Side-chain swaps in a minibinder against a Serratia LprI protein

The target was a lysozyme inhibitor LprI family protein from Serratia.

Target sequence: MKRSSVPLTILCSSTLFLGAWFITSGKAISEINADKNIAITVSTNGDPLSECYHATEGESRIAIAKCLQDELDAAEKGLIITYSKVMEGIKSTHSAGADAALKSLQLSQKAFESFRDAECQRVDDAAFGGSGGSDFKQACKVRLTRWRIDELRNN

Starting binder: SDSRLRARFIRATLRIVRKQRDDPELLEAFMSLLNAANLSPEEYRELYGEAPDVIEAYERSRQ

Predicted structure:
């Protein structure tokens, strides 16, 4: 049931003040423009490859691979920290169900790591040996690892 | 059985932690995982022998 599409009529405030000062506010057009703001797809926040293209603009193509590795290192660090917090949270309940919850957490993490590796290899292979395949693989790992962090935090 | 799987997970995590071992929050998280892994005494001995740099960094971060 998708009622949120109704505000489509109305309008993100950002387009709303074209020019630099629109940056600061969505004031007048807090309506609405089914316009460029509907292009939520500019959310580079979930697309590591796009992030790294932007971060390395004007540099050699090798810089993209390094950017993706740095993003993967950061995502993997975040996952270790988040997993540990969830684990400690379960232990601190001292619940009769804690052992089962810890076991299922461990098993789901193993399943996630196996899936991530296989799926991101599939993404690489889908490039048919093309020169971007390893970058696609790394970006895939970053995206899935960020997804896993969010899942562990929120669910 | 499951302890071998848990030890393998800890070793994979150790590779990540080494790259960023000046981060106290990451070190704390790693030690929590290691202590909760419920490994055999031999497995703990091996892992502590593999990670003296990380253990030392953790101990420094607590001072």
């Amino acid at each position: 049931m998708k009622r949120s599409s109704v505000p489509l009529t109305i309008l993100c405030s950002s387009t709303l003040f074209l020019g630099a000062w629109f940056i600061t506010s969505g004031k007048a057009i807090s309506e609405i423009n089914a316009d460029k703001n509907i292009a939520i797809t500019v959310s580079t926040n979930g697309d590591p490859l796009s992030e790294c293209y932007h971060a390395t603009e004007g540099e050699s193509r090798i810089a993209i691979a390094k950017c993706l590795q740095d993003e993967l290192d950061a995502a993997e660090k975040g996952l270790i920290i988040t997993y540990s917090k969830v684990m400690e949270g379960i232990k601190s309940t001292h619940s009769a169900g804690a052992d089962a919850a810890l076991k299922s957490l461990q098993l789901s993490q193993k399943a996630f790591e196996s899936f991530r590796d296989a799926e991101c290899q599939r993404v690489d292979d889908a490039a048919f040996g093309g020169s971007g395949g390893s970058d696609f693989k790394q970006a895939c790992k970053v995206r899935l690892t960020r997804w896993r962090i969010d899942e562990l935090r929120n669910n | 059985s499951d302890s071998r799987l848990r030890a393998r997970f800890i070793r994979a995590t150790l590779r990540i932690v080494r790259k960023q071992r000046d981060d106290p929050e990451l070190l704390e998280a790693f030690m929590s995982l290691l202590n909760a892994a419920n490994l055999s005494p031999e497995e703990y001995r091996e892992l502590y022998g593999e990670a003296p740099d990380v253990i030392e960094a953790y101990e420094r971060s607590r001072q």

All structures and effects here are expectations from a computer model, and real binding may differ.

The first mutant changed the binder's Lys19 to His and Glu25 to Trp. Lys19 had formed a salt bridge with the target's Asp73, and Glu25 another with Lys85 while touching Ile81. Predicted binding was sharply reduced, and the starting sequence remained the parent. The model could not place the mutant reliably, perhaps because both charge pairs were gone.

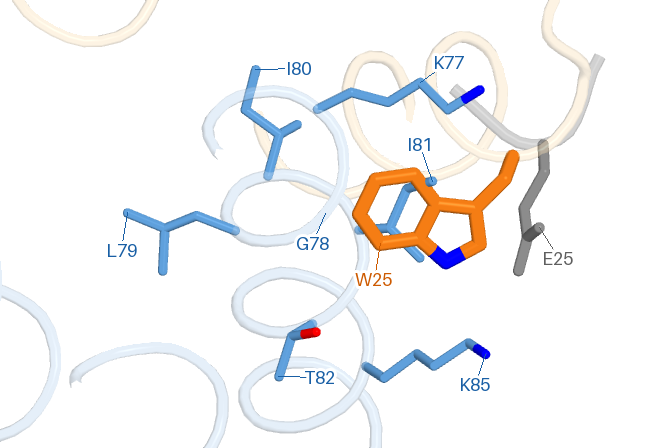
Glu25 to Trp overlaid on the parent's pose near target Ile81 and Lys85, with the old side chain gray, the new one orange and target residues blue. Throughout, dashed lines are the polar contacts of just the one model drawn; a bond that most other predictions lack is treated as absent in the text.

Next came Ala12 to Ser, Ala37 to Ser and Glu56 to Ala, all at positions without steady target contact. The call was that binding went up, making this the parent sequence. The new residues made no steady contact either, so the interface did not explain the gain.

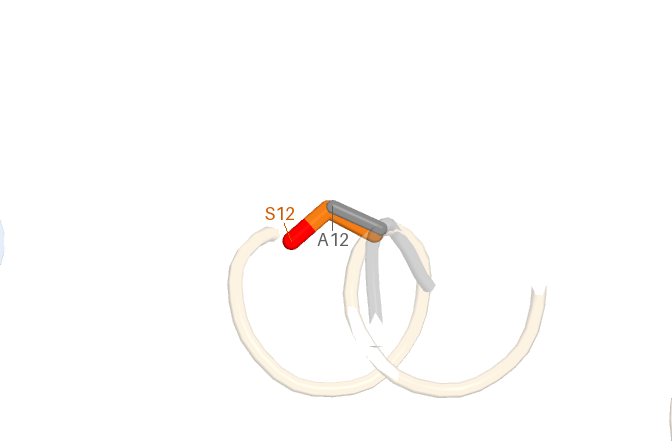
Ala12 to Ser, with no target residue near enough to draw.

Leu5 to Lys, Ile16 to Glu and Ala36 to Tyr replaced residues lying against the target's Lys110, Glu76 and Ile80, and Met87 and Lys91, respectively. With these swaps, binding was expected to weaken, and the parent stayed. Tyr36 additionally reached the target's Glu88, but Glu16 sat close to its Asp73, where like charges may have repelled.

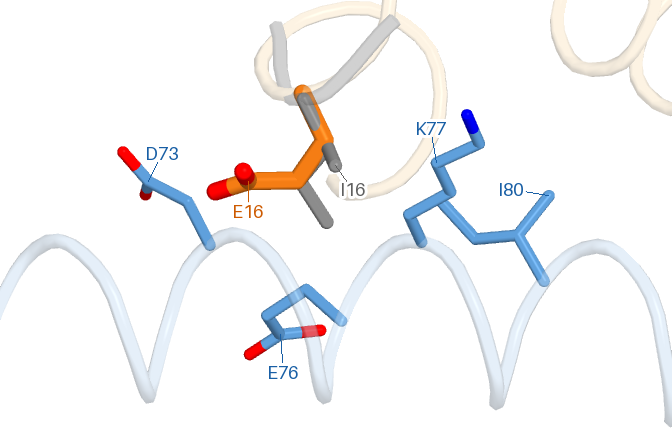
Ile16 to Glu beside target Asp73, Glu76, Lys77 and Ile80.

Another mutant combined Phe9 to Tyr, Ile16 to Asn and Ala29 to Asn. Phe9 had touched the target's Tyr83 and Gln109, and the other two both met Ile80. This variant lost much of its predicted affinity and was dropped. No dependable complex emerged; polar groups probably suited this largely hydrophobic surface poorly.

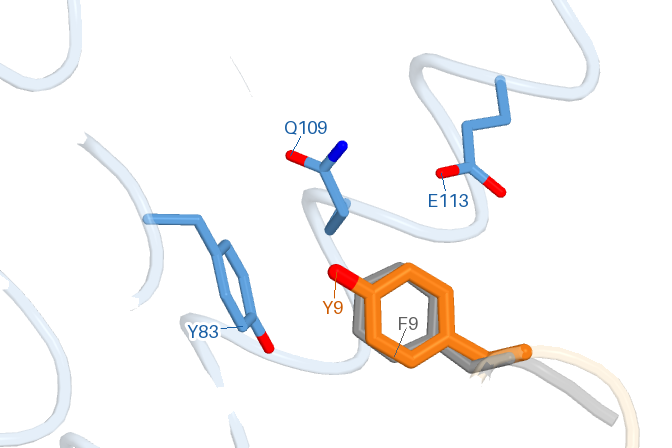
Phe9 to Tyr overlaid on the parent's pose near target Tyr83, Gln109 and Glu113.

Ser1 to Met and Leu33 to Ile followed. Ser1 had no steady partner, while Leu33 rested on the target's Tyr83, Ser84 and Met87. The model classed the mutant as affinity-enhancing, and it became the parent. Ile33 kept the same neighbors, and Met1 reached the target's Gln106 and Leu107. That added packing may have outweighed a lost hydrogen bond from binder Ser32 to target Glu88.

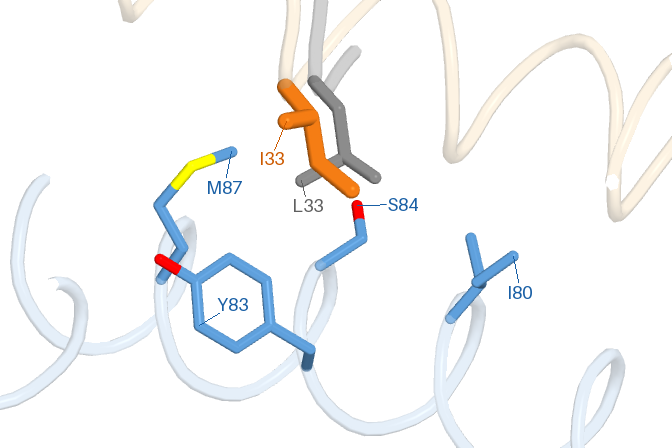
Leu33 to Ile among target Ile80, Tyr83, Ser84 and Met87.

Then came Lys19 to Leu, Gln20 to Leu and Ala36 to Ser. On the target, Lys19 had paired with Asp73, Gln20 had hydrogen-bonded to that residue's backbone and touched Lys77, and Ala36 had met Met87. Modelled binding fell steeply, leaving the parent in place. The binder's position became uncertain, plausibly because leucine side chains can supply neither polar interaction.

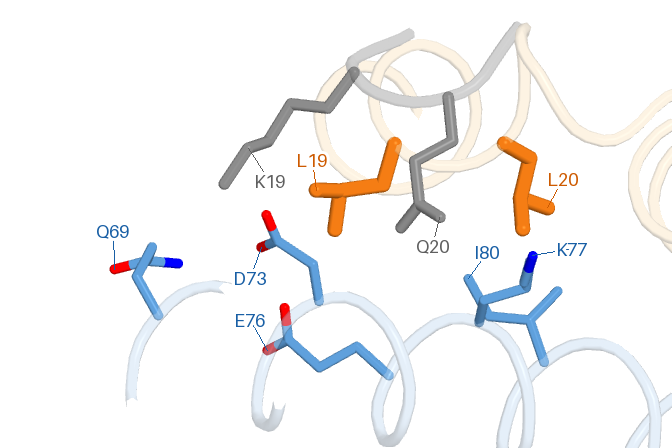
Lys19 to Leu and Gln20 to Leu overlaid on the parent's pose near target Asp73 and Lys77.

Ile16 to Leu, Asp23 to Glu and Leu26 to Ile were tried together. Ile16 and Leu26 had both touched the target's Ile80, and Asp23 had formed a salt bridge with its Lys77. The prediction was that binding went far down, so none was kept. No trustworthy arrangement was found. Since the chemistry hardly changed, side-chain shape or length probably mattered.

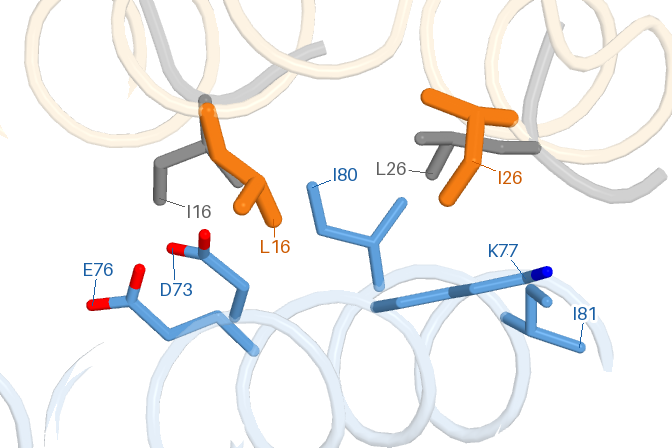
Leu26 to Ile and Ile16 to Leu around target Glu76, Lys77, Ile80 and Ile81.

The next swaps were Met1 to Leu, Ser12 to Asp and Ala29 to Val. Met1 had contacted the target's Gln106 and Leu107, Ser12 had grazed Glu113, and Ala29 had sat against Ile80 and Ile81. Binding was expected to weaken greatly, and the mutant was discarded. It had no reliable placement. Valine may have crowded the isoleucines, or aspartate repelled Glu113.

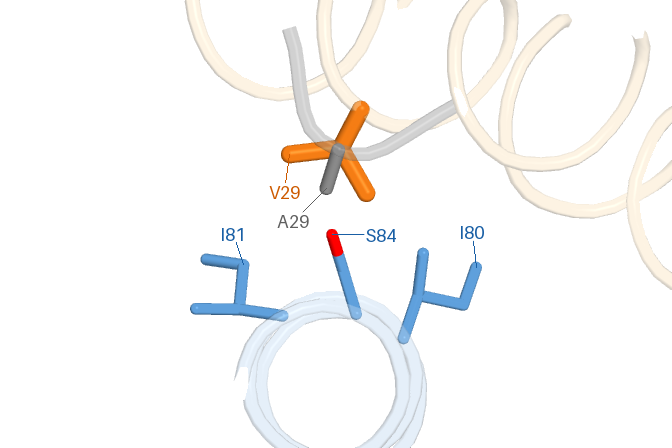
Ala29 to Val facing target Ile80, Ile81 and Ser84.

Ile16 to Pro, Gln20 to His and Leu26 to Lys altered residues that together covered the target's Asp73, Glu76, Lys77 and Ile80. This variant suffered a large predicted loss of affinity and was set aside. The model settled on no clear complex. Proline probably disturbed the first helix, and lysine would have brought positive charge beside the target's Lys77.

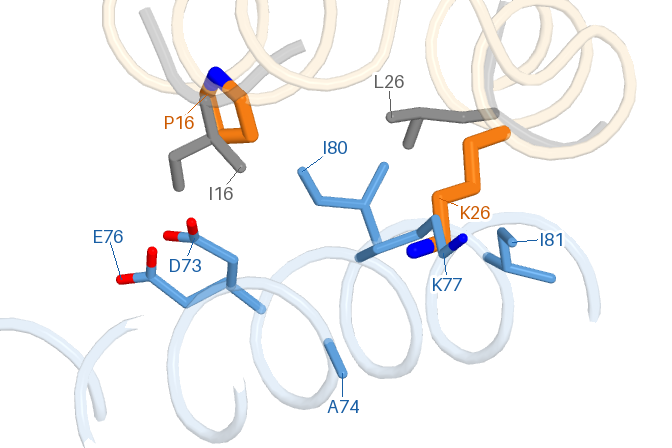
Leu26 to Lys and Ile16 to Pro overlaid on the parent's pose near target Glu76, Lys77 and Ile80.

Met1 to Tyr, Lys19 to Asn and Ser32 to Arg came next. Met1 had met the target's Gln106 and Leu107, Lys19 had bridged to Asp73, and Ser32 had brushed Ser84, Met87 and Glu88. The computed verdict was strongly affinity-reducing, so the parent stood. Placement was again doubtful, with the missing Lys19 charge a recurring suspect.

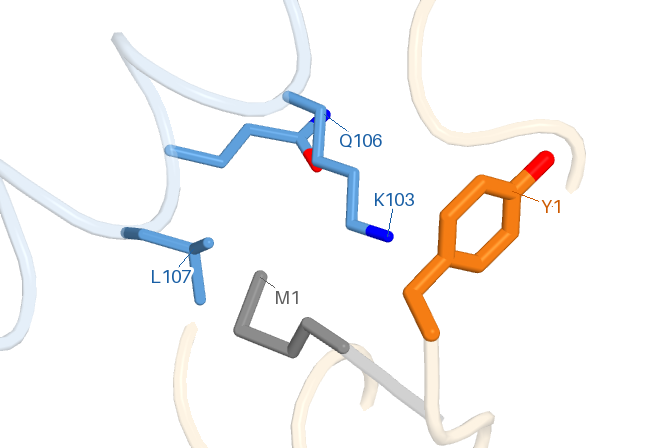
Met1 to Tyr overlaid on the parent's pose near target Lys103, Gln106 and Leu107.

Lys19 to Ser, Leu26 to Glu and Ile33 to Ser replaced partners of the target's Asp73, Lys77 and Ile80, and Tyr83, Ser84 and Met87, respectively. Predicted binding was heavily reduced, and nothing carried forward. No convincing complex formed, probably because a salt bridge and hydrophobic packing were removed together.

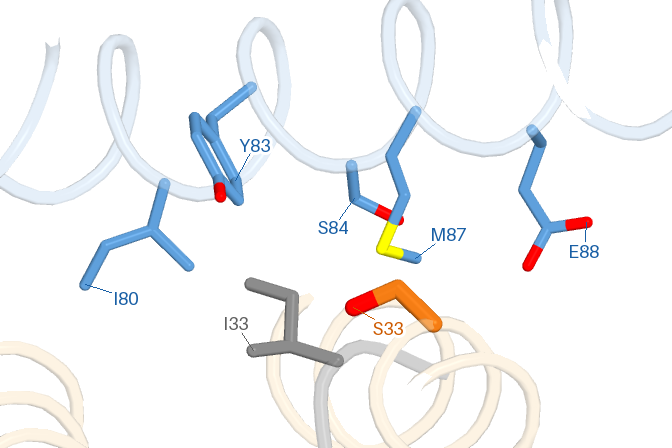
Ile33 to Ser overlaid on the parent's pose near target Tyr83, Ser84 and Met87.

Another mutant carried Thr13 to Phe, Glu25 to Gln and Ile33 to His. Thr13 had touched the target's Ile80, Glu25 had paired with Lys85, and Ile33 had lain against Tyr83, Ser84 and Met87. The model called binding far down, and the parent was retained. With the complex unresolved, added bulk, lost charge and a polar ring at position 33 were all possible causes.

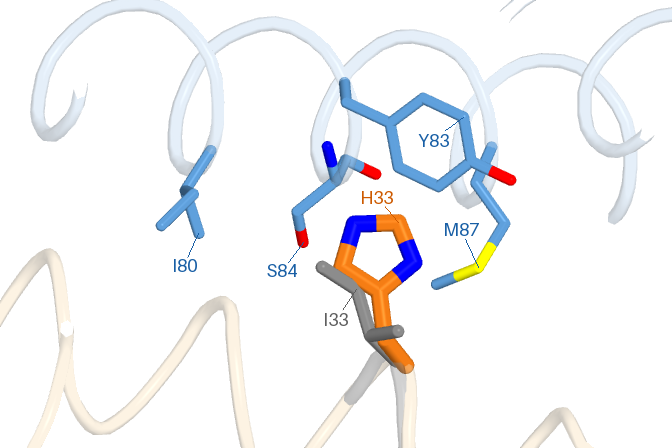
Ile33 to His overlaid on the parent's pose near target Tyr83, Ser84 and Met87.

Thr13 to Ile and Ala29 to His both changed neighbors of the target's Ile80, with Ala29 also touching Ile81. Binding was expected to become much weaker, and the pair was dropped. The model could not position this binder confidently. Like asparagine and valine, histidine may have been too large for position 29.

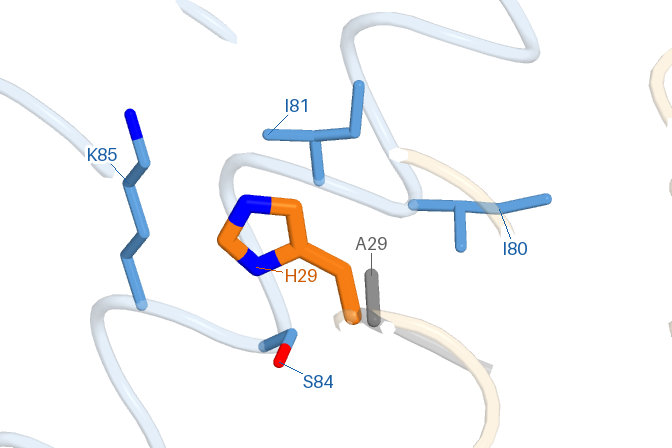
Ala29 to His overlaid on the parent's pose near target Ile80 and Ile81.

Thr13 to Ile then appeared with Leu5 to Ala and Arg8 to Glu. Thr13 had touched the target's Ile80, Leu5 by now had no steady contact, and Arg8 sat near the like-charged target Lys110. This variant gained predicted affinity and became the parent. Ile13 still met Ile80, Ala5 grazed Lys110, and binder Phe9 picked up target Gln106. Glu8 had no steady partner but may have relieved repulsion. Isoleucine's acceptance here pointed to His29 as the preceding mutant's problem.

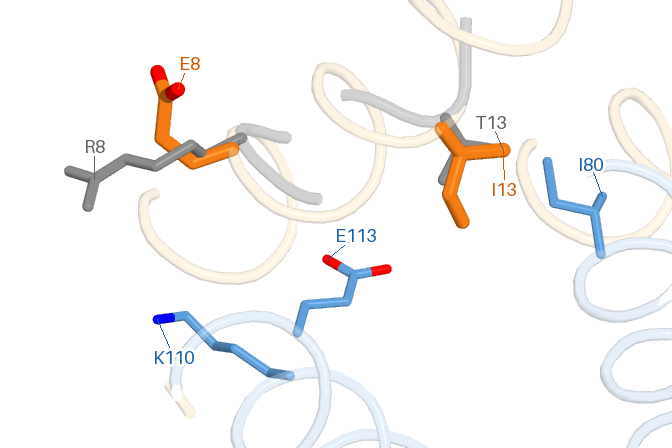
Thr13 to Ile and Arg8 to Glu with target Ile80, Lys110 and Glu113.

Ile13 to Thr and Ile33 to Leu restored starting residues facing the target's Ile80 and its Tyr83, Ser84 and Met87. The mutant was classed as roughly affinity-neutral by the model, and the parent stayed. Both positions kept their partners, although binder Phe9 lost target Gln106 and binder Ser12 lost a hydrogen bond to target Glu113. The earlier gains may therefore have owed more to the accompanying swaps.

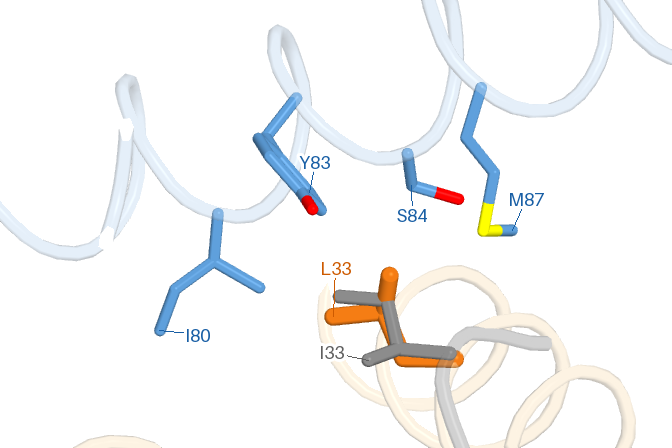
Ile33 to Leu among target Ile80, Tyr83, Ser84 and Met87.

Ser32 to Arg, Asn35 to Asp and Asn38 to Gly followed. Ser32 had only skimmed the target's Met87 and Glu88, and neither asparagine made steady contact. Modelled binding was reduced, so the parent was kept. Arg32 lay against Glu88 without a salt bridge, and binder Arg6 lost target Gln106. Glycine may have loosened the loop after the second helix.

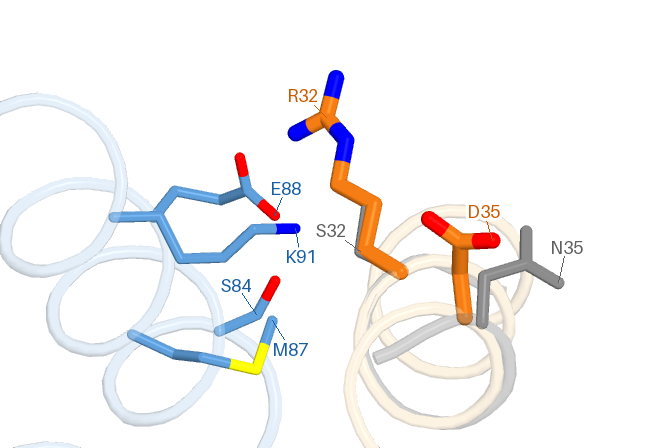
Ser32 to Arg and Asn35 to Asp with target Ser84, Met87, Glu88 and Lys91.

Ala5 to Leu, Ser12 to Ala and Ser37 to Ala were also reversions. Ala5 had grazed the target's Lys110, Ser12 had hydrogen-bonded to Glu113, and Ser37 had no steady partner. The call was that binding went down, and the parent stood. None of the replacements held a contact, and losing the serine's hydrogen bond may have contributed.

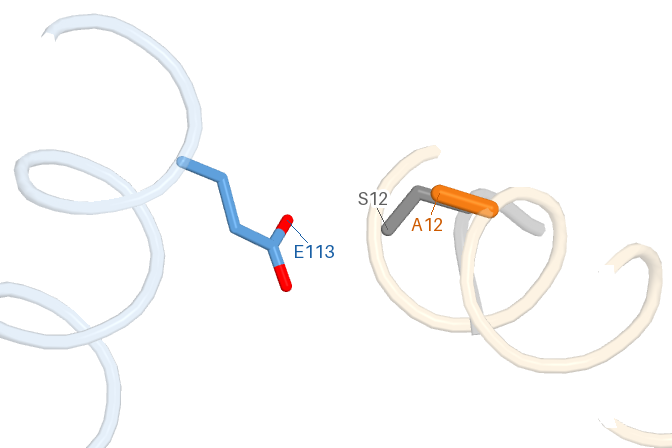
Ser12 to Ala near target Glu113.

Ser32 to Arg and Asn35 to Asp returned, this time with Pro52 to Ala. Of the old residues, only Ser32 had approached the target, lightly, at Met87 and Glu88. Binding was expected to improve, and all three swaps were kept. Arg32 now formed a salt bridge with the target's Glu88, and binder Leu26 gained target Ile81. The different outcome from the Gly38 mutant thus traced to keeping Asn38, introducing Ala52 or both, probably indirectly, since neither position made steady contact.

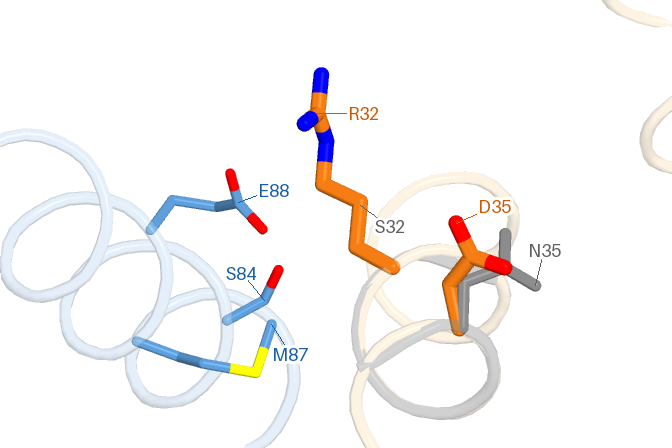
Ser32 to Arg and Asn35 to Asp with target Ser84, Met87 and Glu88.

That last mutant was the best overall, predicted to bind far better than the start through a confidently modelled interface.

Final binder: MDSRARAEFIRSILRIVRKQRDDPELLEAFMRILDASNLSPEEYRELYGEAADVIAAYERSRQ

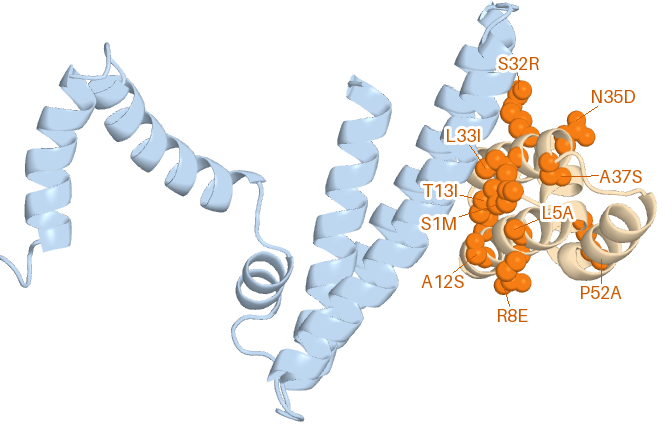
The final complex, with the target pale blue, the binder pale orange and side chains differing from the start as orange spheres.

The predictions favored a closely fitted hydrophobic center: binder Ile16, Leu26 and a small Ala29 around the target's Ile80 and Ile81, with Ile or Thr at position 13. Beside it, binder Phe9 and Ile or Leu at 33 covered target Tyr83, Ala36 met target Met87, and Met1 reached target Gln106 and Leu107.

Around the edge they favored complementary charges, pairing binder Lys19, Asp23, Glu25 and Arg32 with target Asp73, Lys77, Lys85 and Glu88, respectively, while binder Gln20 hydrogen-bonded to the Asp73 backbone. They disfavored mutants that removed Lys19 or Glu25, enlarged Ala29, put polar residues at 16, 26 or 33, or placed like charges together. Because swaps always came in groups, these single-position preferences remain inferences.